# Point mutations in a nanobody modelled against UPF0235 protein A2Y55_01805

Target, UPF0235 protein A2Y55_01805 from Actinomycetota (possibly a single domain): MKRPRTSLRLRVVPGAKRSGIVGRYGDAWKIRVVAAPEAGRANEAVLDVLAQTLDLPRRSLELTAGKASRDKVVALEGMTGEVADTMLAAAAESDR

Starting nanobody (VHH): QVQLQESGGGLVQAGGSLRLSCAASGNTDGFWRSGWYRQAPGKEREFVAGIFGTNIIFYADSVKGRFTISRDNAKNTVYLQMNSLKPEDTAVYYCAVGKRSVRGAPPKSSYWGQGTQVTVSS

Residues are numbered sequentially along each chain, without an antibody numbering scheme. All structures and binding effects were obtained by computation, and none was measured.

The site comprised the target's helical residues Q52–L54, R59 and S60, a helical face running from E82 to D95, and nearby loops bearing R3, R18, S19, D55, P57 and G78. The starting nanobody met the helical face with all three CDRs, while CDR3 also reached R18, Q52 and D55. Its framework residues Y37, E44–F47 and W112 lay against the target's R3, L54–R59 and the region around G78. Each trial was made on the incumbent, the best design up to that point, and compared with it.

## Trial 1: P107→S

P107, in the nanobody's CDR3, made a backbone hydrogen bond to target Q52. P107→S was predicted to be unfavorable for binding, and the starting design remained the incumbent. S107 had no steady contact, and the hydrogen bonds from binder G104 to target R18 and from binder S109 to target Q52 disappeared. Proline restricts backbone rotation, so its removal may have relaxed the loop that presented these neighbors.

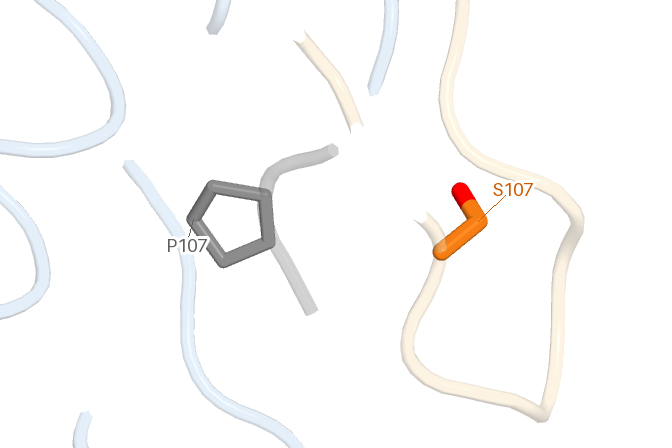
P107→S with the old binder laid onto the new pose and no target residue near enough to draw; close-ups show old side chains in gray, new ones in orange and target residues in blue. Throughout, dashed lines are the polar contacts of just the one model drawn; some don't hold up in repeat predictions, and the text doesn't count them.

## Trial 2: K108→H

K108 of CDR3 only grazed target Q52. The K108→H variant was assessed as probably a worse binder and was set aside. H108 packed against target T53, but the same G104 and S109 hydrogen bonds were lost, suggesting that the ring was accommodated at the expense of the surrounding loop.

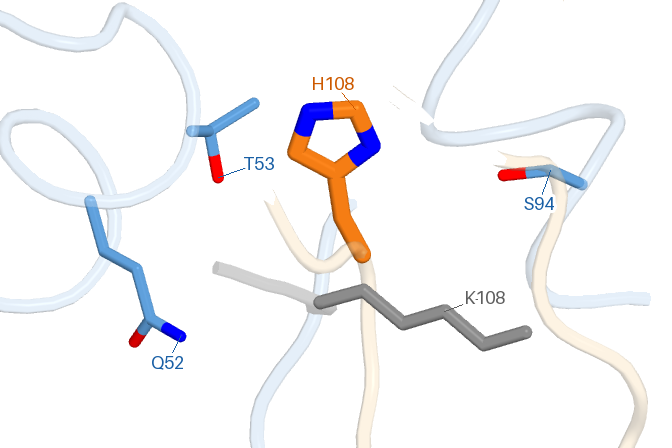
K108→H with target Q52, T53 and S94.

## Trial 3: S101→R

S101 of CDR3 rested on target A91 and hydrogen-bonded to S94 through its backbone. Engineered into the incumbent, S101→R tightened predicted binding and was carried forward. R101 retained the A91 packing and formed a salt bridge with target E93. Reaching the acidic end of this helix apparently outweighed the approach to a like charge, target R18.

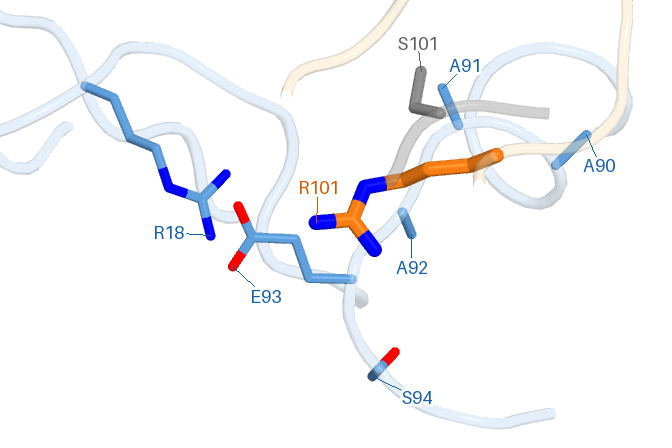
S101→R with target R18 and A90 through S94.

## Trial 4: R33→I

R33 of CDR1 formed a salt bridge with target D55 and lay against M87. Our model suggested that R33→I severely hindered recognition of the target, and it was discarded. The variant could not be placed reliably. Isoleucine is short, branched and uncharged, so it probably left D55 without an important partner inside the interface.

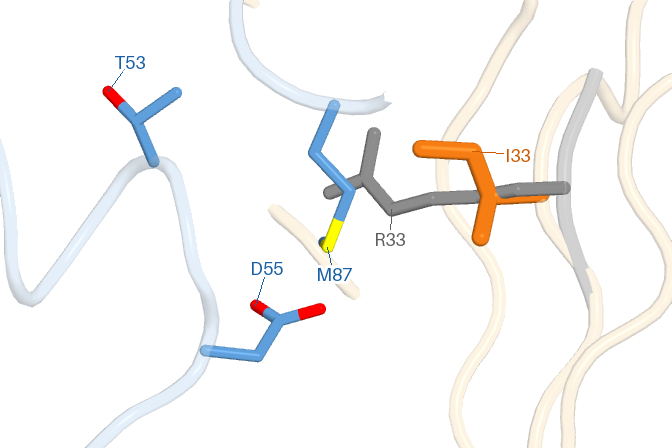
R33→I laid onto the earlier design's pose, with target T53, D55 and M87.

## Trial 5: S110→I

S110 of CDR3 also engaged target D55, through a hydrogen bond. S110→I was computed to be highly unfavorable for binding and was not kept. Again no dependable pose emerged. Exchanging a small hydroxyl-bearing side chain for a larger hydrocarbon plausibly crowded the carboxylate while depriving it of a donor.

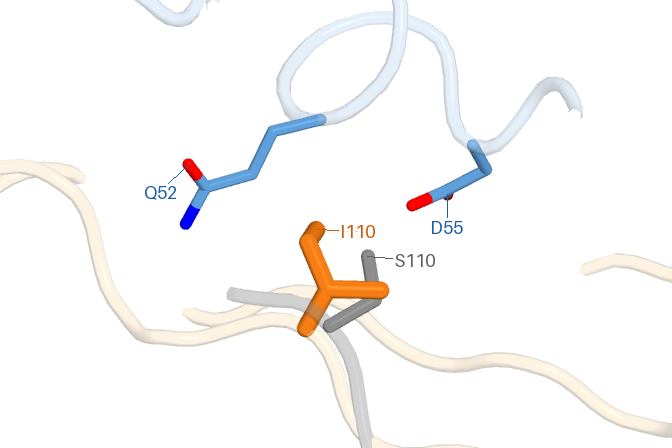
S110→I laid onto the earlier design's pose, with target Q52 and D55.

## Trial 6: A105→S + S109→D + S110→T

Within CDR3, A105 brushed target R18, S109 hydrogen-bonded to Q52 and S110 to D55. The triple mutant was probably a worse binder, according to the prediction, and the incumbent stood. T110 preserved the D55 hydrogen bond, whereas S105 and D109 had no steady contacts. Binder R101 lost its packing on target E93, and new contacts at the target's termini, M1 and R96, evidently did not compensate. The cost could not be assigned to any one mutation.

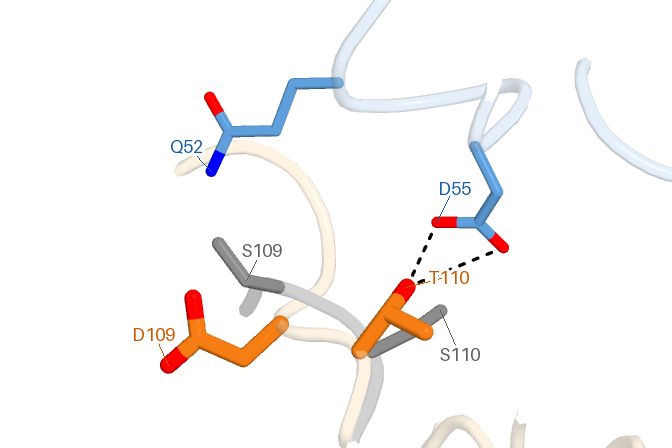
S110→T and S109→D with target Q52 and D55.

## Trial 7: F52→L + V102→T + K108→H

F52 of CDR2 packed on target T86 and M87, while V102 and K108 of CDR3 had no steady contacts in the incumbent. Together these mutations tightened modelled binding, and all three were carried forward.

L52 sat on target T86 and A90, H108 packed on Q52, and T102 remained free. Binder R33 gained a hydrogen bond to the target's T53 backbone, and binder F58 moved from E82 toward M87. S109 lost its bond to Q52, and R101 now paired with target D95. A smaller residue at 52 may have let the helix settle differently, but no mutation was isolated here. K108→H had scored worse alone in an earlier background, so it was either helped by its new context or carried along by the others.

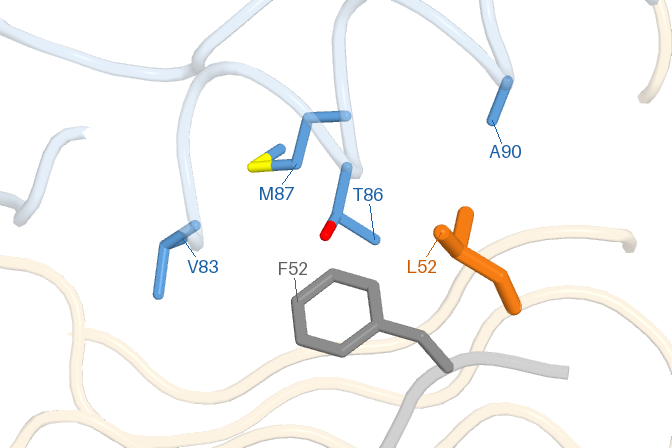
F52→L with target V83, T86, M87 and A90.

## Trial 8: P107→S

In the new incumbent, binder P107 made only glancing contact with target S19. Our model suggested that P107→S greatly hindered recognition, and proline was retained. S107 and the backbone of H108 both gained hydrogen bonds to target Q52, so the added contacts did not explain the decline. As in trial 1, a conformational role for proline was the likelier explanation.

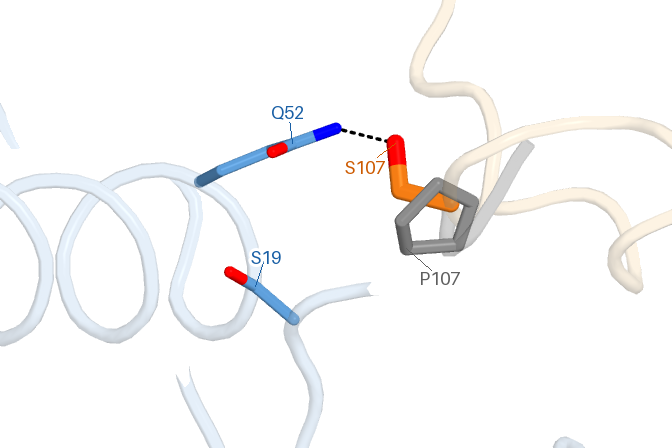
P107→S with target S19 and Q52.

## Trial 9: A105→P

A105 of CDR3 lay at the edge of target R18. A105→P was predicted to be strongly unfavorable for binding and was rejected. P105 made no steady contact, and the contacts offered little explanation. An additional proline directly before P106 and P107 may have imposed an unsuitable backbone shape.

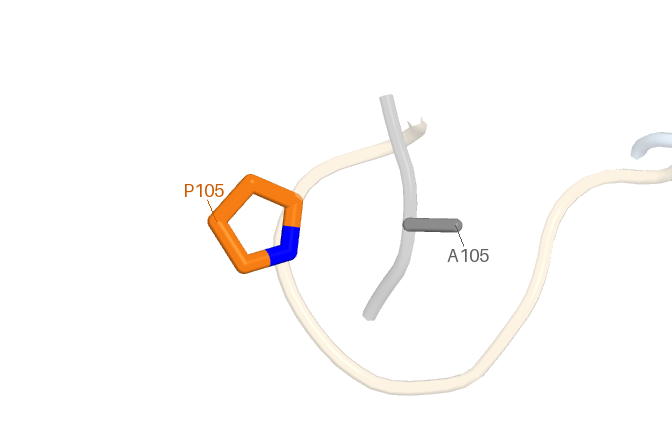
A105→P, with no target residue near enough to draw.

## Trial 10: L52→T + R101→K + P107→S

Binder L52 packed on target T86 and A90, R101 formed a salt bridge with D95 and a backbone hydrogen bond to S94, and P107 skimmed S19. The combination was rated as probably a much worse binder and was dropped. It yielded no trustworthy pose. Because P107→S alone had been very costly in this background, the result did not show whether threonine at 52 or lysine at 101 was tolerated.

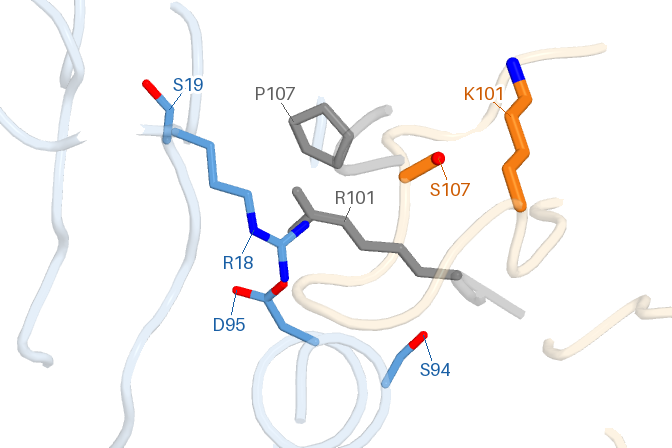
R101→K and P107→S laid onto the earlier design's pose, with target R18, S19, S94 and D95.

## Trial 11: P106→L

P106 of CDR3 had no steady contact with the target. Introduced into the incumbent, P106→L loosened predicted binding and was not adopted. L106 packed on target Q52, and binder W32 gained contact with A91, while binder E88 left target M1. The extra packing may have been worth less than the stiffness that proline gave the loop.

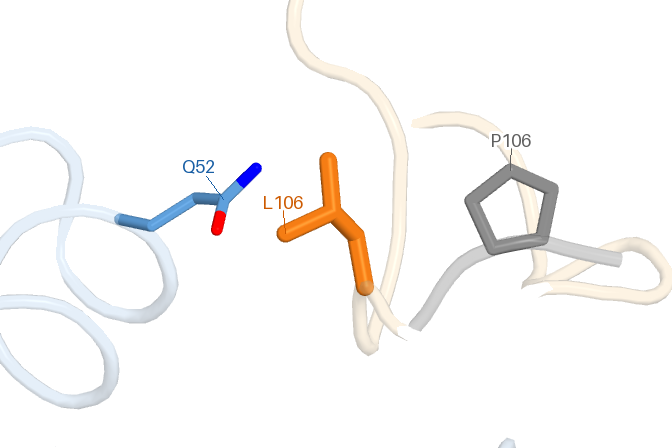
P106→L with target Q52.

## Trial 12: R100→N

R100 of CDR3, paired with target E93 in the starting design, by now only grazed S94. Our model suggested that R100→N markedly hindered recognition, and arginine stayed. N100 grazed S94 in the same way, leaving the loss unexplained by direct contacts. Arginine may have supported the loop or supplied longer-range attraction to the acidic end of the helix.

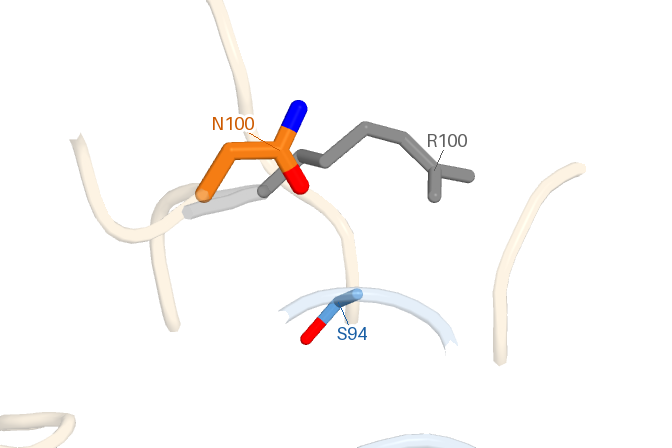
R100→N with target S94.

## Trial 13: L52→I + I56→E + R100→F

In CDR2, L52 lay on target T86 and A90 and I56 brushed T86; in CDR3, R100 brushed S94. This set was computed to be highly unfavorable for binding and was discarded. No reliable complex was obtained. Losing R100 could have sufficed, given trial 12, although altered branching at 52 or a negative charge at 56 could also have contributed.

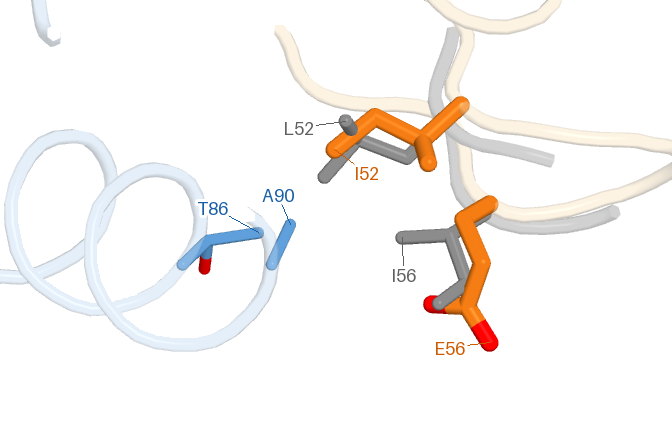
L52→I and I56→E laid onto the earlier design's pose, with target T86 and A90.

## Trial 14: I56→K

I56 of CDR2 made marginal contact with target T86. I56→K was probably a neutral change for predicted binding, and the incumbent was kept. K56 touched T86 just as lightly, consistent with a rim position where a flexible, charged side chain could remain in solvent.

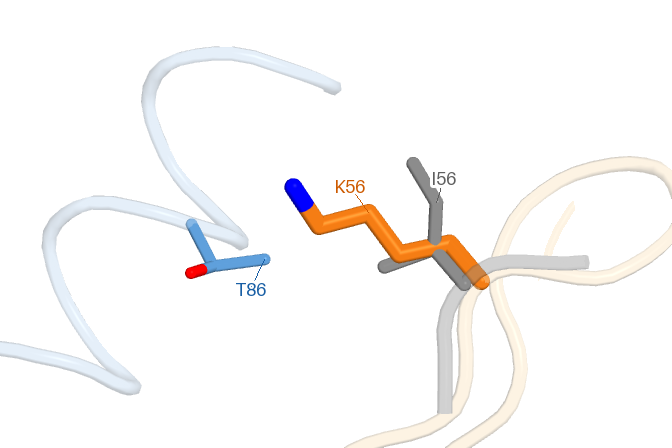
I56→K with target T86.

## Trial 15: W32→M + R101→N + S110→H

W32 of CDR1 lightly touched target A90, A91 and S94, while R101 and S110 of CDR3 engaged D95 and D55, respectively. In the incumbent, these mutations sharply loosened modelled binding and were rejected. The pose became uncertain. Loss of the charge at 101 and added bulk at 110 were both plausible causes, and neither could be separated from the removal of tryptophan.

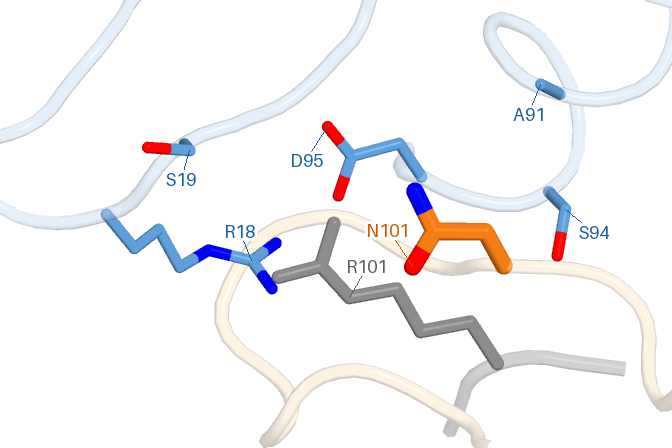
R101→N laid onto the earlier design's pose, with target R18, S19, A91, S94 and D95.

## Trial 16: F58→H + R101→Y + S110→K

F58 of CDR2 packed on target V83, T86 and M87, and binder R101 and S110 held target D95 and D55. Our model suggested that this combination severely hindered recognition, and it was not retained. No convincing pose was found. Lysine could in principle pair with D55, but the failure resembled those of isoleucine and histidine at 110, hinting at limited room. The polar ring at 58 and lost charge at 101 remained alternative explanations.

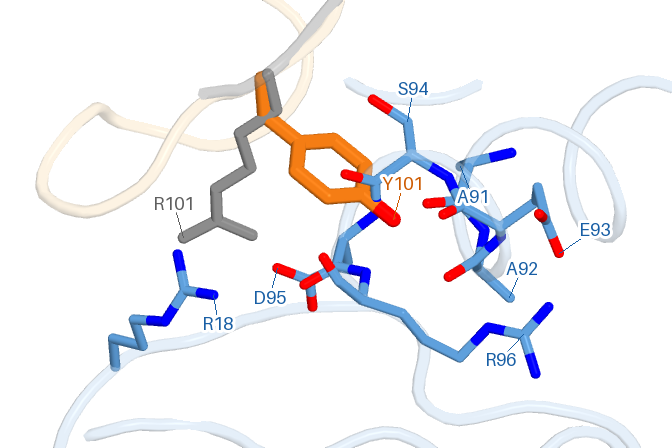
R101→Y laid onto the earlier design's pose, with target R18 and A91 through R96.

## Trial 17: P107→D

Binder P107 still only skimmed target S19. P107→D was predicted to be very unfavorable for binding, and the incumbent was unchanged. D107 scarcely reached target Q52, and distant contacts were lost: binder R33 with target T53, E44 with P57, and R45 with R3. Together with the serine variants, this suggested that proline shaped CDR3 in a way that helped seat the whole nanobody.

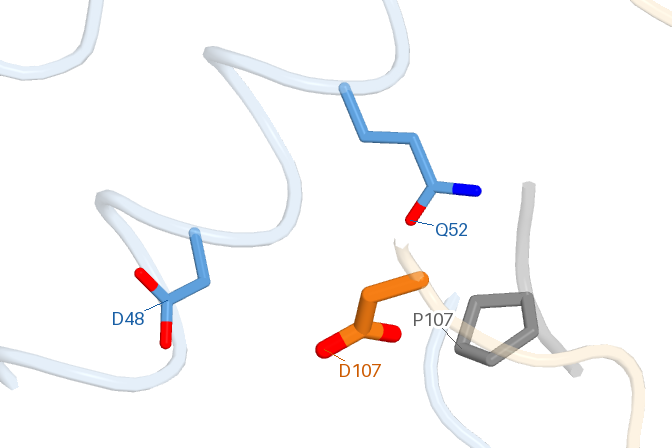
P107→D with the old binder laid onto the new pose, showing target D48 and Q52.

## Trial 18: F58→L

F58 of CDR2 covered target V83, T86 and M87. The F58→L variant was predicted to be probably a better binder and became the incumbent. L58 kept V83 and T86, binder L52 took over M87, and binder W32 packed on A91. A smaller hydrophobic side chain apparently allowed its neighbors to fit more closely along the helix.

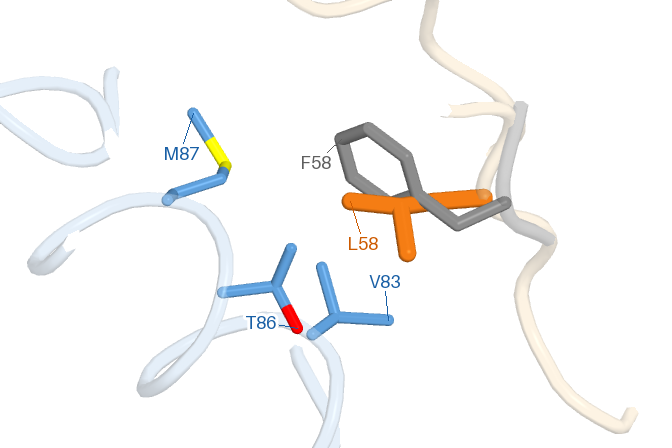
F58→L with target V83, T86 and M87.

## Final design and preferences of the target

The best design carried F52→L + F58→L + S101→R + V102→T + K108→H. It was predicted to bind far better than the starting nanobody, with a confidently modelled interface.

Final sequence: QVQLQESGGGLVQAGGSLRLSCAASGNTDGFWRSGWYRQAPGKEREFVAGILGTNIILYADSVKGRFTISRDNAKNTVYLQMNSLKPEDTAVYYCAVGKRRTRGAPPHSSYWGQGTQVTVSS

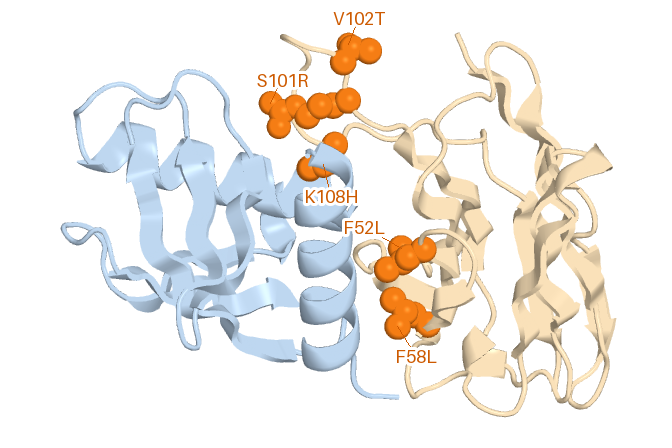
The final complex, with the target in pale blue, the binder in pale orange and side chains that differ from the start as orange spheres.

The predictions favored a polar surround for target D55, with a salt bridge from binder R33 and a hydrogen bond from a small hydroxyl at 110, flanked by Y37 and W112. The framework contacts were never mutated but persisted: binder E44 with target R59, E46 with R3, and F47 with G78 and V83.

Along the target helix from V83 to A91, the predictions favored moderately sized hydrophobic residues, namely leucine at binder 58 and, with less direct evidence, at 52, alongside W32. The acidic end of that helix favored arginine at binder 101, which finally paired with target D95. Binder H108 ended up there too, against A91 and D95, although its own benefit was never established. Position 56 tolerated lysine.

The changes to avoid, according to the predictions, were hydrophobic replacements facing D55, large side chains at binder 110, removal of R100, P106 or P107, and a proline at 105. Those last four positions made little or no direct contact, yet appeared to matter, probably by maintaining the shape of CDR3.